User: The target is a Ref family recombination enhancement nuclease from Enterobacterales.

Target sequence: MAYARYRPSNKLIILKNYGRNPTAEERRFMDRMGKLPCIACLLHGQKSYEISLHHIDGRVKPGAHMRILPLCVWHHQHAAPREFRQRYPWLIPVHACGSVGGKSDFERRNNTQEFLLELAISLVDKIESGQLIL

Starting minibinder: SMSFRKFFDGLSEEDKEEFRKNPKMRKLKKEIIEESGADAPLSRENIKKLIDFFIMVILKILERR

Predicted structure:
Amino acid sequence: MAYARYRPSNKLIILKNYGRNPTAEERRFMDRMGKLPCIACLLHGQKSYEISLHHIDGRVKPGAHMRILPLCVWHHQHAAPREFRQRYPWLIPVHACGSVGGKSDFERRNNTQEFLLELAISLVDKIESGQLIL
Amino acid sequence: SMSFRKFFDGLSEEDKEEFRKNPKMRKLKKEIIEESGADAPLSRENIKKLIDFFIMVILKILERR
Repeated sequence: MAYARYRPSNKLIILKNYGRNPTAEERRFMDRMGKLPCIACLLHGQKSYEISLHHIDGRVKPGAHMRILPLCVWHHQHAAPREFRQRYPWLIPVHACGSVGGKSDFERRNNTQEFLLELAISLVDKIESGQLIL
Repeated sequence: SMSFRKFFDGLSEEDKEEFRKNPKMRKLKKEIIEESGADAPLSRENIKKLIDFFIMVILKILERR
């Protein structure tokens, strides 16, 4: 069965009801940030390109779309398998998944979200200026 | 707000060793601690210097692959 047939009935409505749409400028920023690998994995010298954008302060506040982090599923929303978490203690999600992760634990092992944001912005700028390729 | 202590404590042990070996980073650490201490918010200029160091470390690690 194709993945496209696998849809919860209410997810589209929930997405439309949360937060404001990004401006064209914010959408360009989000597109650029979306091309980075997981910024938390990269902090530890690992590249993981299947990412989603985590909104540090949610989607509602003014400027929310400029405060985003590209994160893999294991750093964003879901606990990695236990054997991976034992080998990589920093591979924990910023959104708590049961007893695993959460903002405090994530930041203890992956630096602050403010630092990661500054790192991601600097990487995007260097890539666009031709100073580096990831 | 980011402080030197939060930045440094967030580094892996391997990255801490790279930091300690770098003369510019040793000088920067001393300047930050003498001027404002390890727990004060970092200036934007000092944040940029620490980020540039970290990018250099990441690139070195990635080049080995």

Advisor: Every structure and binding effect described here is a computer prediction, not a measurement.

User: What does I51R do to the binder?

Advisor: It is predicted to weaken binding, so the starting design remains the reference for comparison. Ile51, on binder helix 4, rests against target Phe115, Glu118 and Leu119. Arginine keeps those partners and adds a salt bridge to Glu118, while binder Ile47 loses touch with that glutamate. Placing a charge beside two hydrophobic side chains probably costs more than the bridge returns.

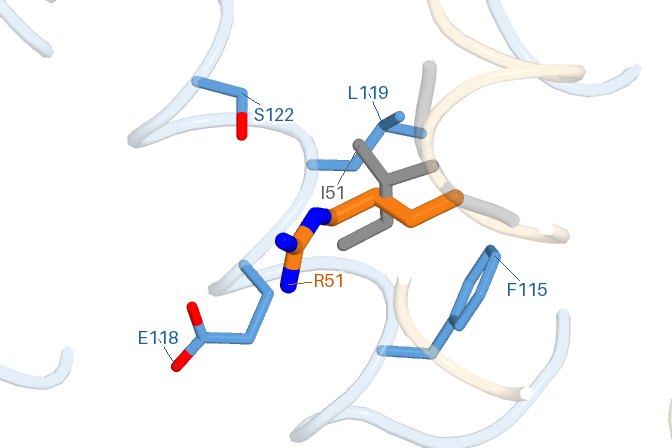
I51R beside target Phe115, Glu118 and Leu119, with the old side chain gray, the new one orange and target residues blue. These views use one predicted model apiece and draw its polar contacts as dashes; some don't hold up in repeat predictions, and the text doesn't count them.

User: How about L28F, N46D and K49E together?

Advisor: Predicted binding is essentially unchanged, and the reference stays. Binder position 28 lies on helix 3, and positions 46 and 49 on helix 4. None has a lasting contact with the target before or after, which may explain the tolerance.

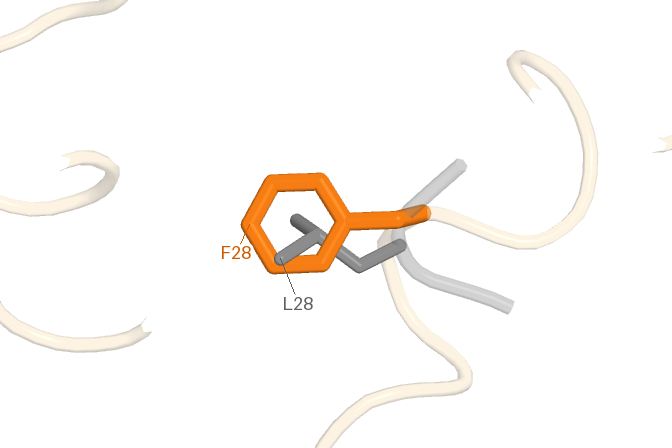
L28F, with no target residue near enough to draw.

User: What happens with F7D, I47T and I58G?

Advisor: This variant is far less likely to bind, by the model, and is dropped. In the reference, Phe7 on binder helix 1 meets target Phe115. On helix 4, Ile47 meets target Glu118, and Ile58 meets target Leu42 and Leu119. The variant cannot be placed reliably, so its contacts are unknown. Removing so much hydrophobic surface is a plausible cause, and glycine may also loosen the helix, but no single change can be blamed.

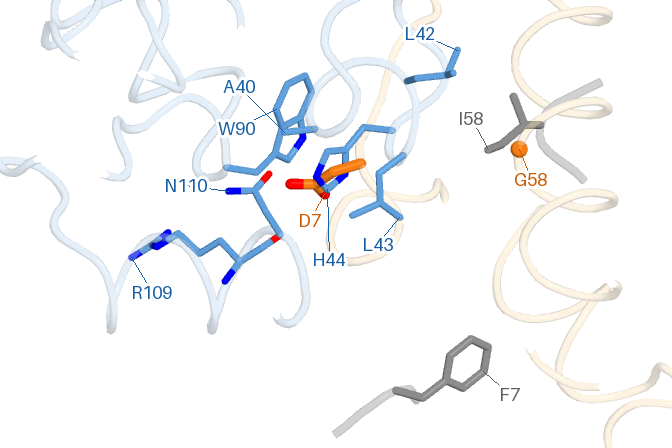
F7D and I58G laid onto the reference pose, with target residues including Leu42, Leu43 and His44.

User: And I47Y alone?

Advisor: It comes out level in the prediction and is not kept. Tyrosine lies against target Glu118 just as isoleucine does, and the larger ring finds no additional partner.

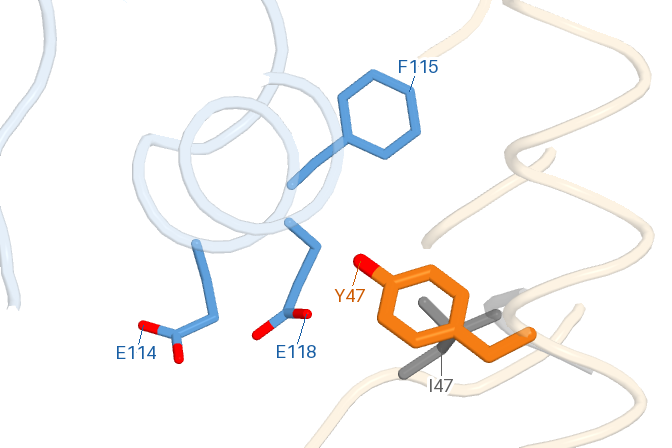
I47Y with target Glu114, Phe115 and Glu118.

User: The next step combines K6Q, F7R and I51W. How does it fare?

Advisor: It is expected to reduce affinity sharply, so the reference holds. Binder position 7 trades its contact with target Phe115 for a salt bridge to Glu118, and position 6 loses a marginal contact. Trp51 keeps isoleucine's partners and hydrogen bonds to Glu118, but binder Phe54 and Ile58 come away from target Leu43 and Leu42, respectively. The new polar bonds seem a poor exchange for hydrophobic packing, though the changes cannot be judged separately.

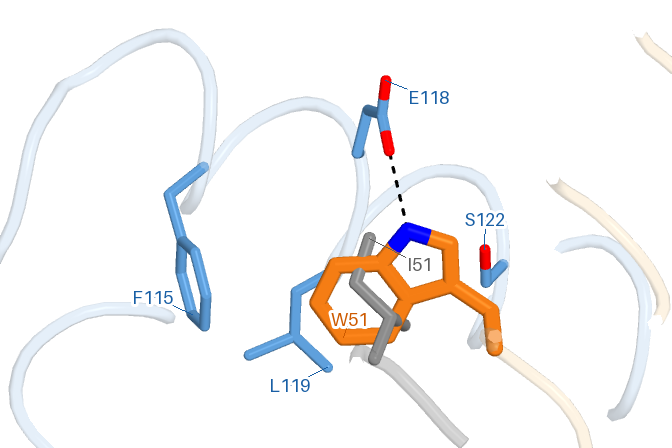
I51W with target Phe115, Glu118, Leu119 and Ser122.

User: What about L59F?

Advisor: Expected affinity is about the same, and leucine stays. Leu59, on binder helix 4, touches target Leu132. Phenylalanine also reaches target Leu134, but covering more of this loop brings no evident benefit.

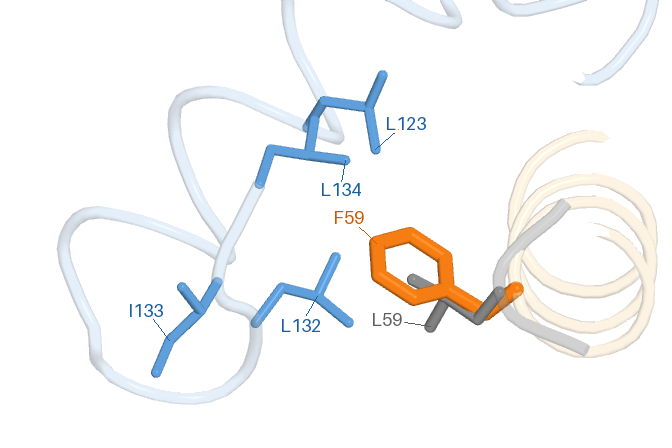
L59F with target Leu123, Leu132 and Leu134.

User: What does I61K do?

Advisor: It is predicted to strengthen binding greatly, and this variant becomes the reference. Ile61, late in binder helix 4, only grazes target Gly45. Lysine settles against Gly45 and hydrogen bonds to the backbone of target Leu43. Its long chain and terminal amine probably suit the end of this target helix, where backbone carbonyls can accept a bond. Elsewhere, binder Ile58 gains contact with Leu43, and the backbone of binder Gly10 bonds to target Asn111.

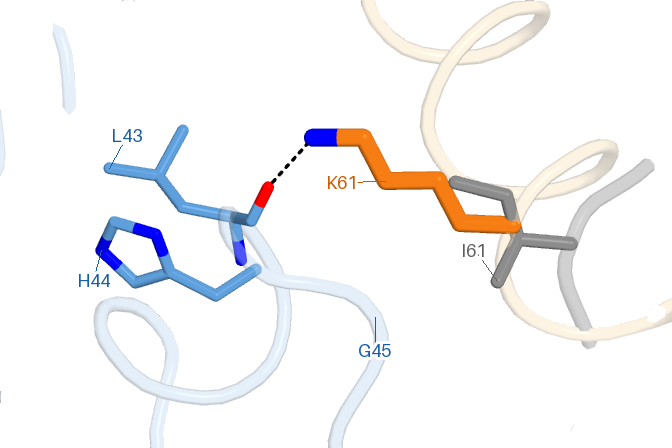
I61K with target Leu43, His44 and Gly45.

User: How do K6N, D15V and R65I compare with that?

Advisor: They come out behind in the prediction and are set aside. Arg65, at the binder's tail, hydrogen bonds to the backbone of target Gly45, which an isoleucine side chain cannot do. Binder Ile58 also loses target Leu42, Leu43 and Leu119, and binder Lys48 approaches the like charge of target Lys126. Positions 6 and 15, on helices 1 and 2, stay clear of the target, so R65I is the likeliest cause, though it is not isolated.

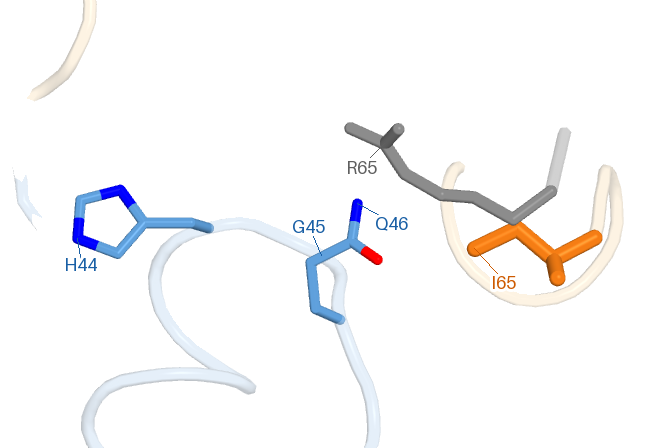
R65I with target His44, Gly45 and Gln46.

User: And M2L?

Advisor: The variant is about as likely to bind, by the model, so Met2 remains. Either residue in the binder's opening loop leans on target Phe115. A backbone hydrogen bond to target Glu114 appears with leucine, to no apparent effect.

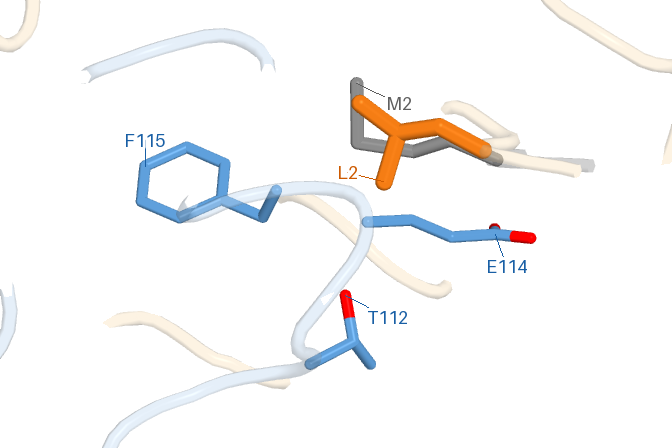
M2L with target Thr112, Glu114 and Phe115.

User: What comes of F54M?

Advisor: This change is expected to enhance affinity and joins I61K in the reference. Phe54, on binder helix 4, contacts target Leu43, Phe115 and Leu119. Methionine keeps only Phe115, and binder Lys48 moves near target Lys126, so the contacts do not explain the gain. A flexible side chain may simply fit more comfortably than a rigid ring.

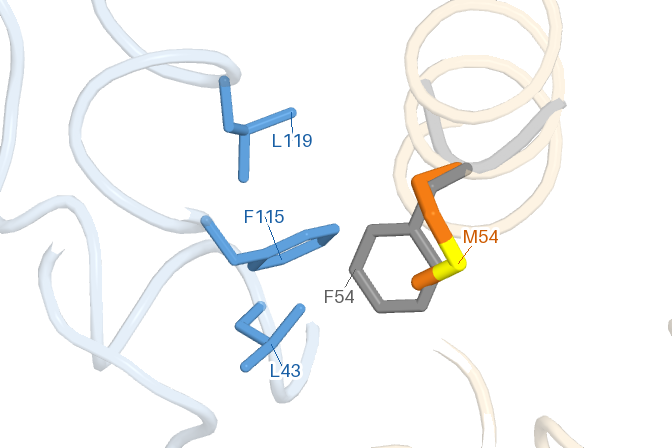
F54M with target Leu43, Phe115 and Leu119.

User: What about F7M, I51V and I55L in one step?

Advisor: Predicted binding hardly moves, and none is carried forward. Binder Met7 still meets target Phe115 and adds a backbone hydrogen bond to Asn111. On helix 4, the shorter Val51 loses Phe115, while Leu55 keeps target Leu119, Leu123 and Lys126 and adds Ser122. All three positions stay hydrophobic, and small gains and losses may cancel.

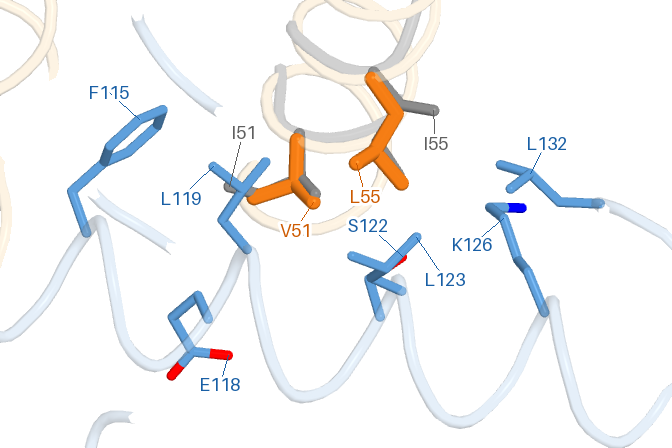
I55L and I51V with target Phe115, Leu119, Ser122, Leu123 and Lys126.

User: And F7Y, I51M and R65N?

Advisor: This variant is expected to be a stronger binder, and all three changes enter the reference. Binder Tyr7 keeps a ring against target Phe115, and Met51 adds target Ser122 to isoleucine's partners. Arg65 has no stable contact in the preceding reference, whereas Asn65 restores the hydrogen bond to the backbone of target Gly45. Binder Leu11 also reaches Phe115, and binder Lys48 moves away from target Lys126. Any of these could contribute, so the credit belongs to the set.

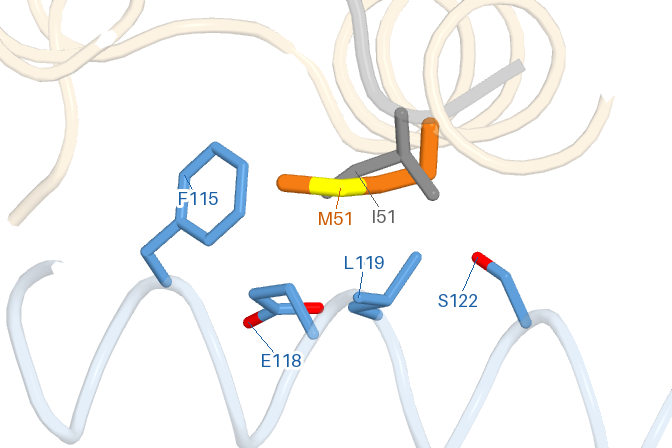
I51M with target Phe115, Glu118, Leu119 and Ser122.

User: How do S1M, M56E and L59V fare?

Advisor: They tie with the reference in the prediction and are not adopted. Binder Met1 turns a faint contact with target Glu114 into a backbone hydrogen bond, while Val59 only brushes target Leu132, where leucine sits snugly. Position 56, on binder helix 4, does not engage the target in either form.

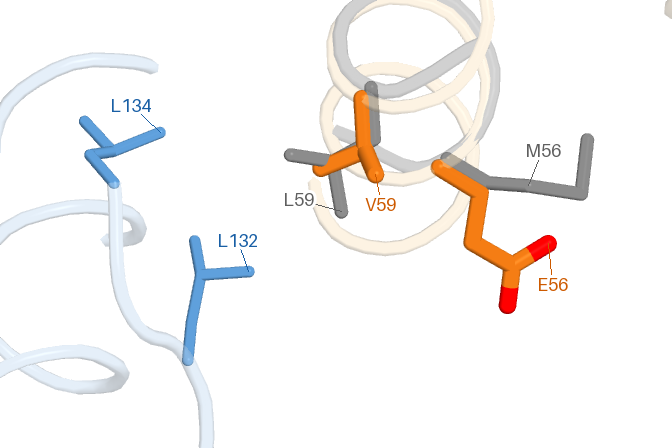
L59V and M56E with target Leu132 and Leu134.

User: What do G10Q, I55F and L62Q do?

Advisor: Together they are predicted to weaken binding, leaving the reference in place. Leu62, on binder helix 4, touches target Leu42, Gly45, Gln46 and Lys47, and glutamine retains only Gly45. Binder Phe55 gives up target Ser122 and Lys126 and reaches Leu132, which binder Leu59 loses. Gln10, on helix 1, adds a hydrogen bond to target Thr112. The lost packing probably outweighs that bond, though each change's share is unclear.

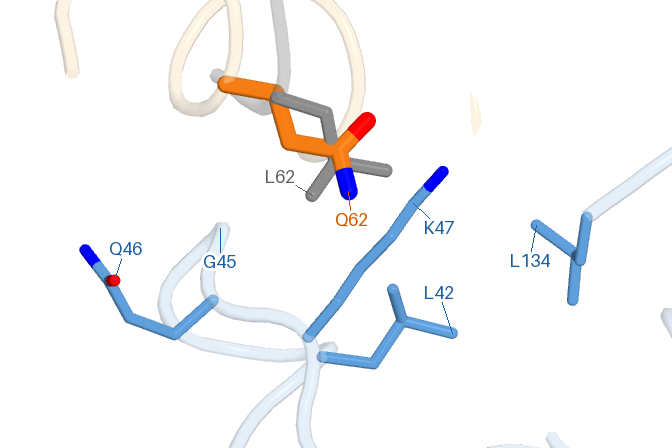
L62Q with target Leu42, Gly45, Gln46 and Lys47.

User: What about I55L by itself?

Advisor: No real shift in affinity is expected, so Ile55 stays. Leucine keeps target Ser122, Leu123 and Lys126 and adds Leu119. These equally sized aliphatic residues appear interchangeable here.

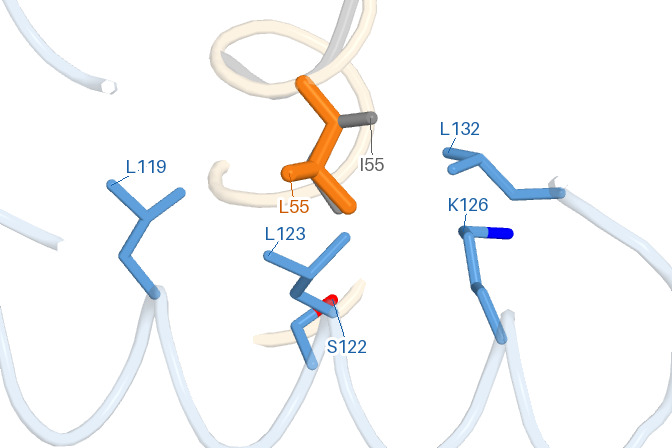
I55L with target Leu119, Ser122, Leu123 and Lys126.

User: And L59V by itself?

Advisor: It comes out neither ahead nor behind in the prediction and is not kept. Valine almost loses leucine's contact with target Leu132. Since phenylalanine is also neutral here, this contact probably contributes little.

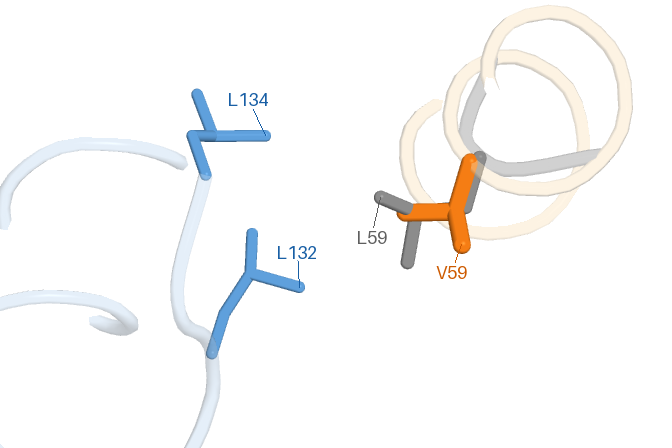
L59V with target Leu132 and Leu134.

User: Which design is best overall?

Advisor: The current reference, carrying F7Y, I51M, F54M, I61K and R65N. It is expected to be a much stronger binder than the starting design, and its interface is modelled with confidence.

Its sequence: SMSFRKYFDGLSEEDKEEFRKNPKMRKLKKEIIEESGADAPLSRENIKKLMDFMIMVILKKLERN

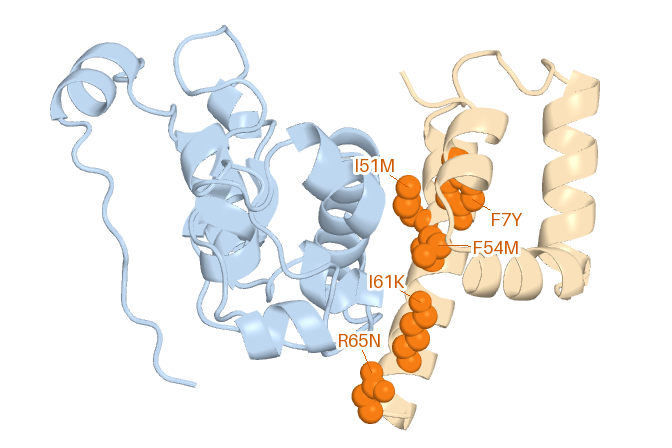
The whole complex, with the target pale blue, the binder pale orange and side chains that differ from the start as orange spheres.

User: What does this target want from a binder?

Advisor: The predictions favor a hydrophobic helix face laid across target Leu42, Leu43, Phe115, Leu119 and Leu123. On the binder, that means medium-sized nonpolar side chains: methionine at 51 and 54, isoleucine or leucine at 55, isoleucine at 58 and leucine at 62. Binder positions 2, 7 and 11 add hydrophobic cover for Phe115. The preferences at 7, 58 and 62, and for Met51, rest on combined changes.

Around that patch, the predictions favor hydrogen bond donors near the target backbone from Leu43 to Gly45. Binder Lys61 has the clearest support, although in the best design it only rests against Gly45 and Asn65 supplies the bond. Binder Arg44 and Asp52 form salt bridges with target Glu118 and Lys126, respectively, but no step tests them.

The predictions disfavor arginine at binder position 51, even with a salt bridge. Combinations with a charge at 7, a bulky ring at 51 or 55, glycine at 58, glutamine at 62 or isoleucine at 65 also fall behind, while position 59 tolerates several sizes. Overall, they favor keeping the central patch nonpolar and placing polar groups at its rim.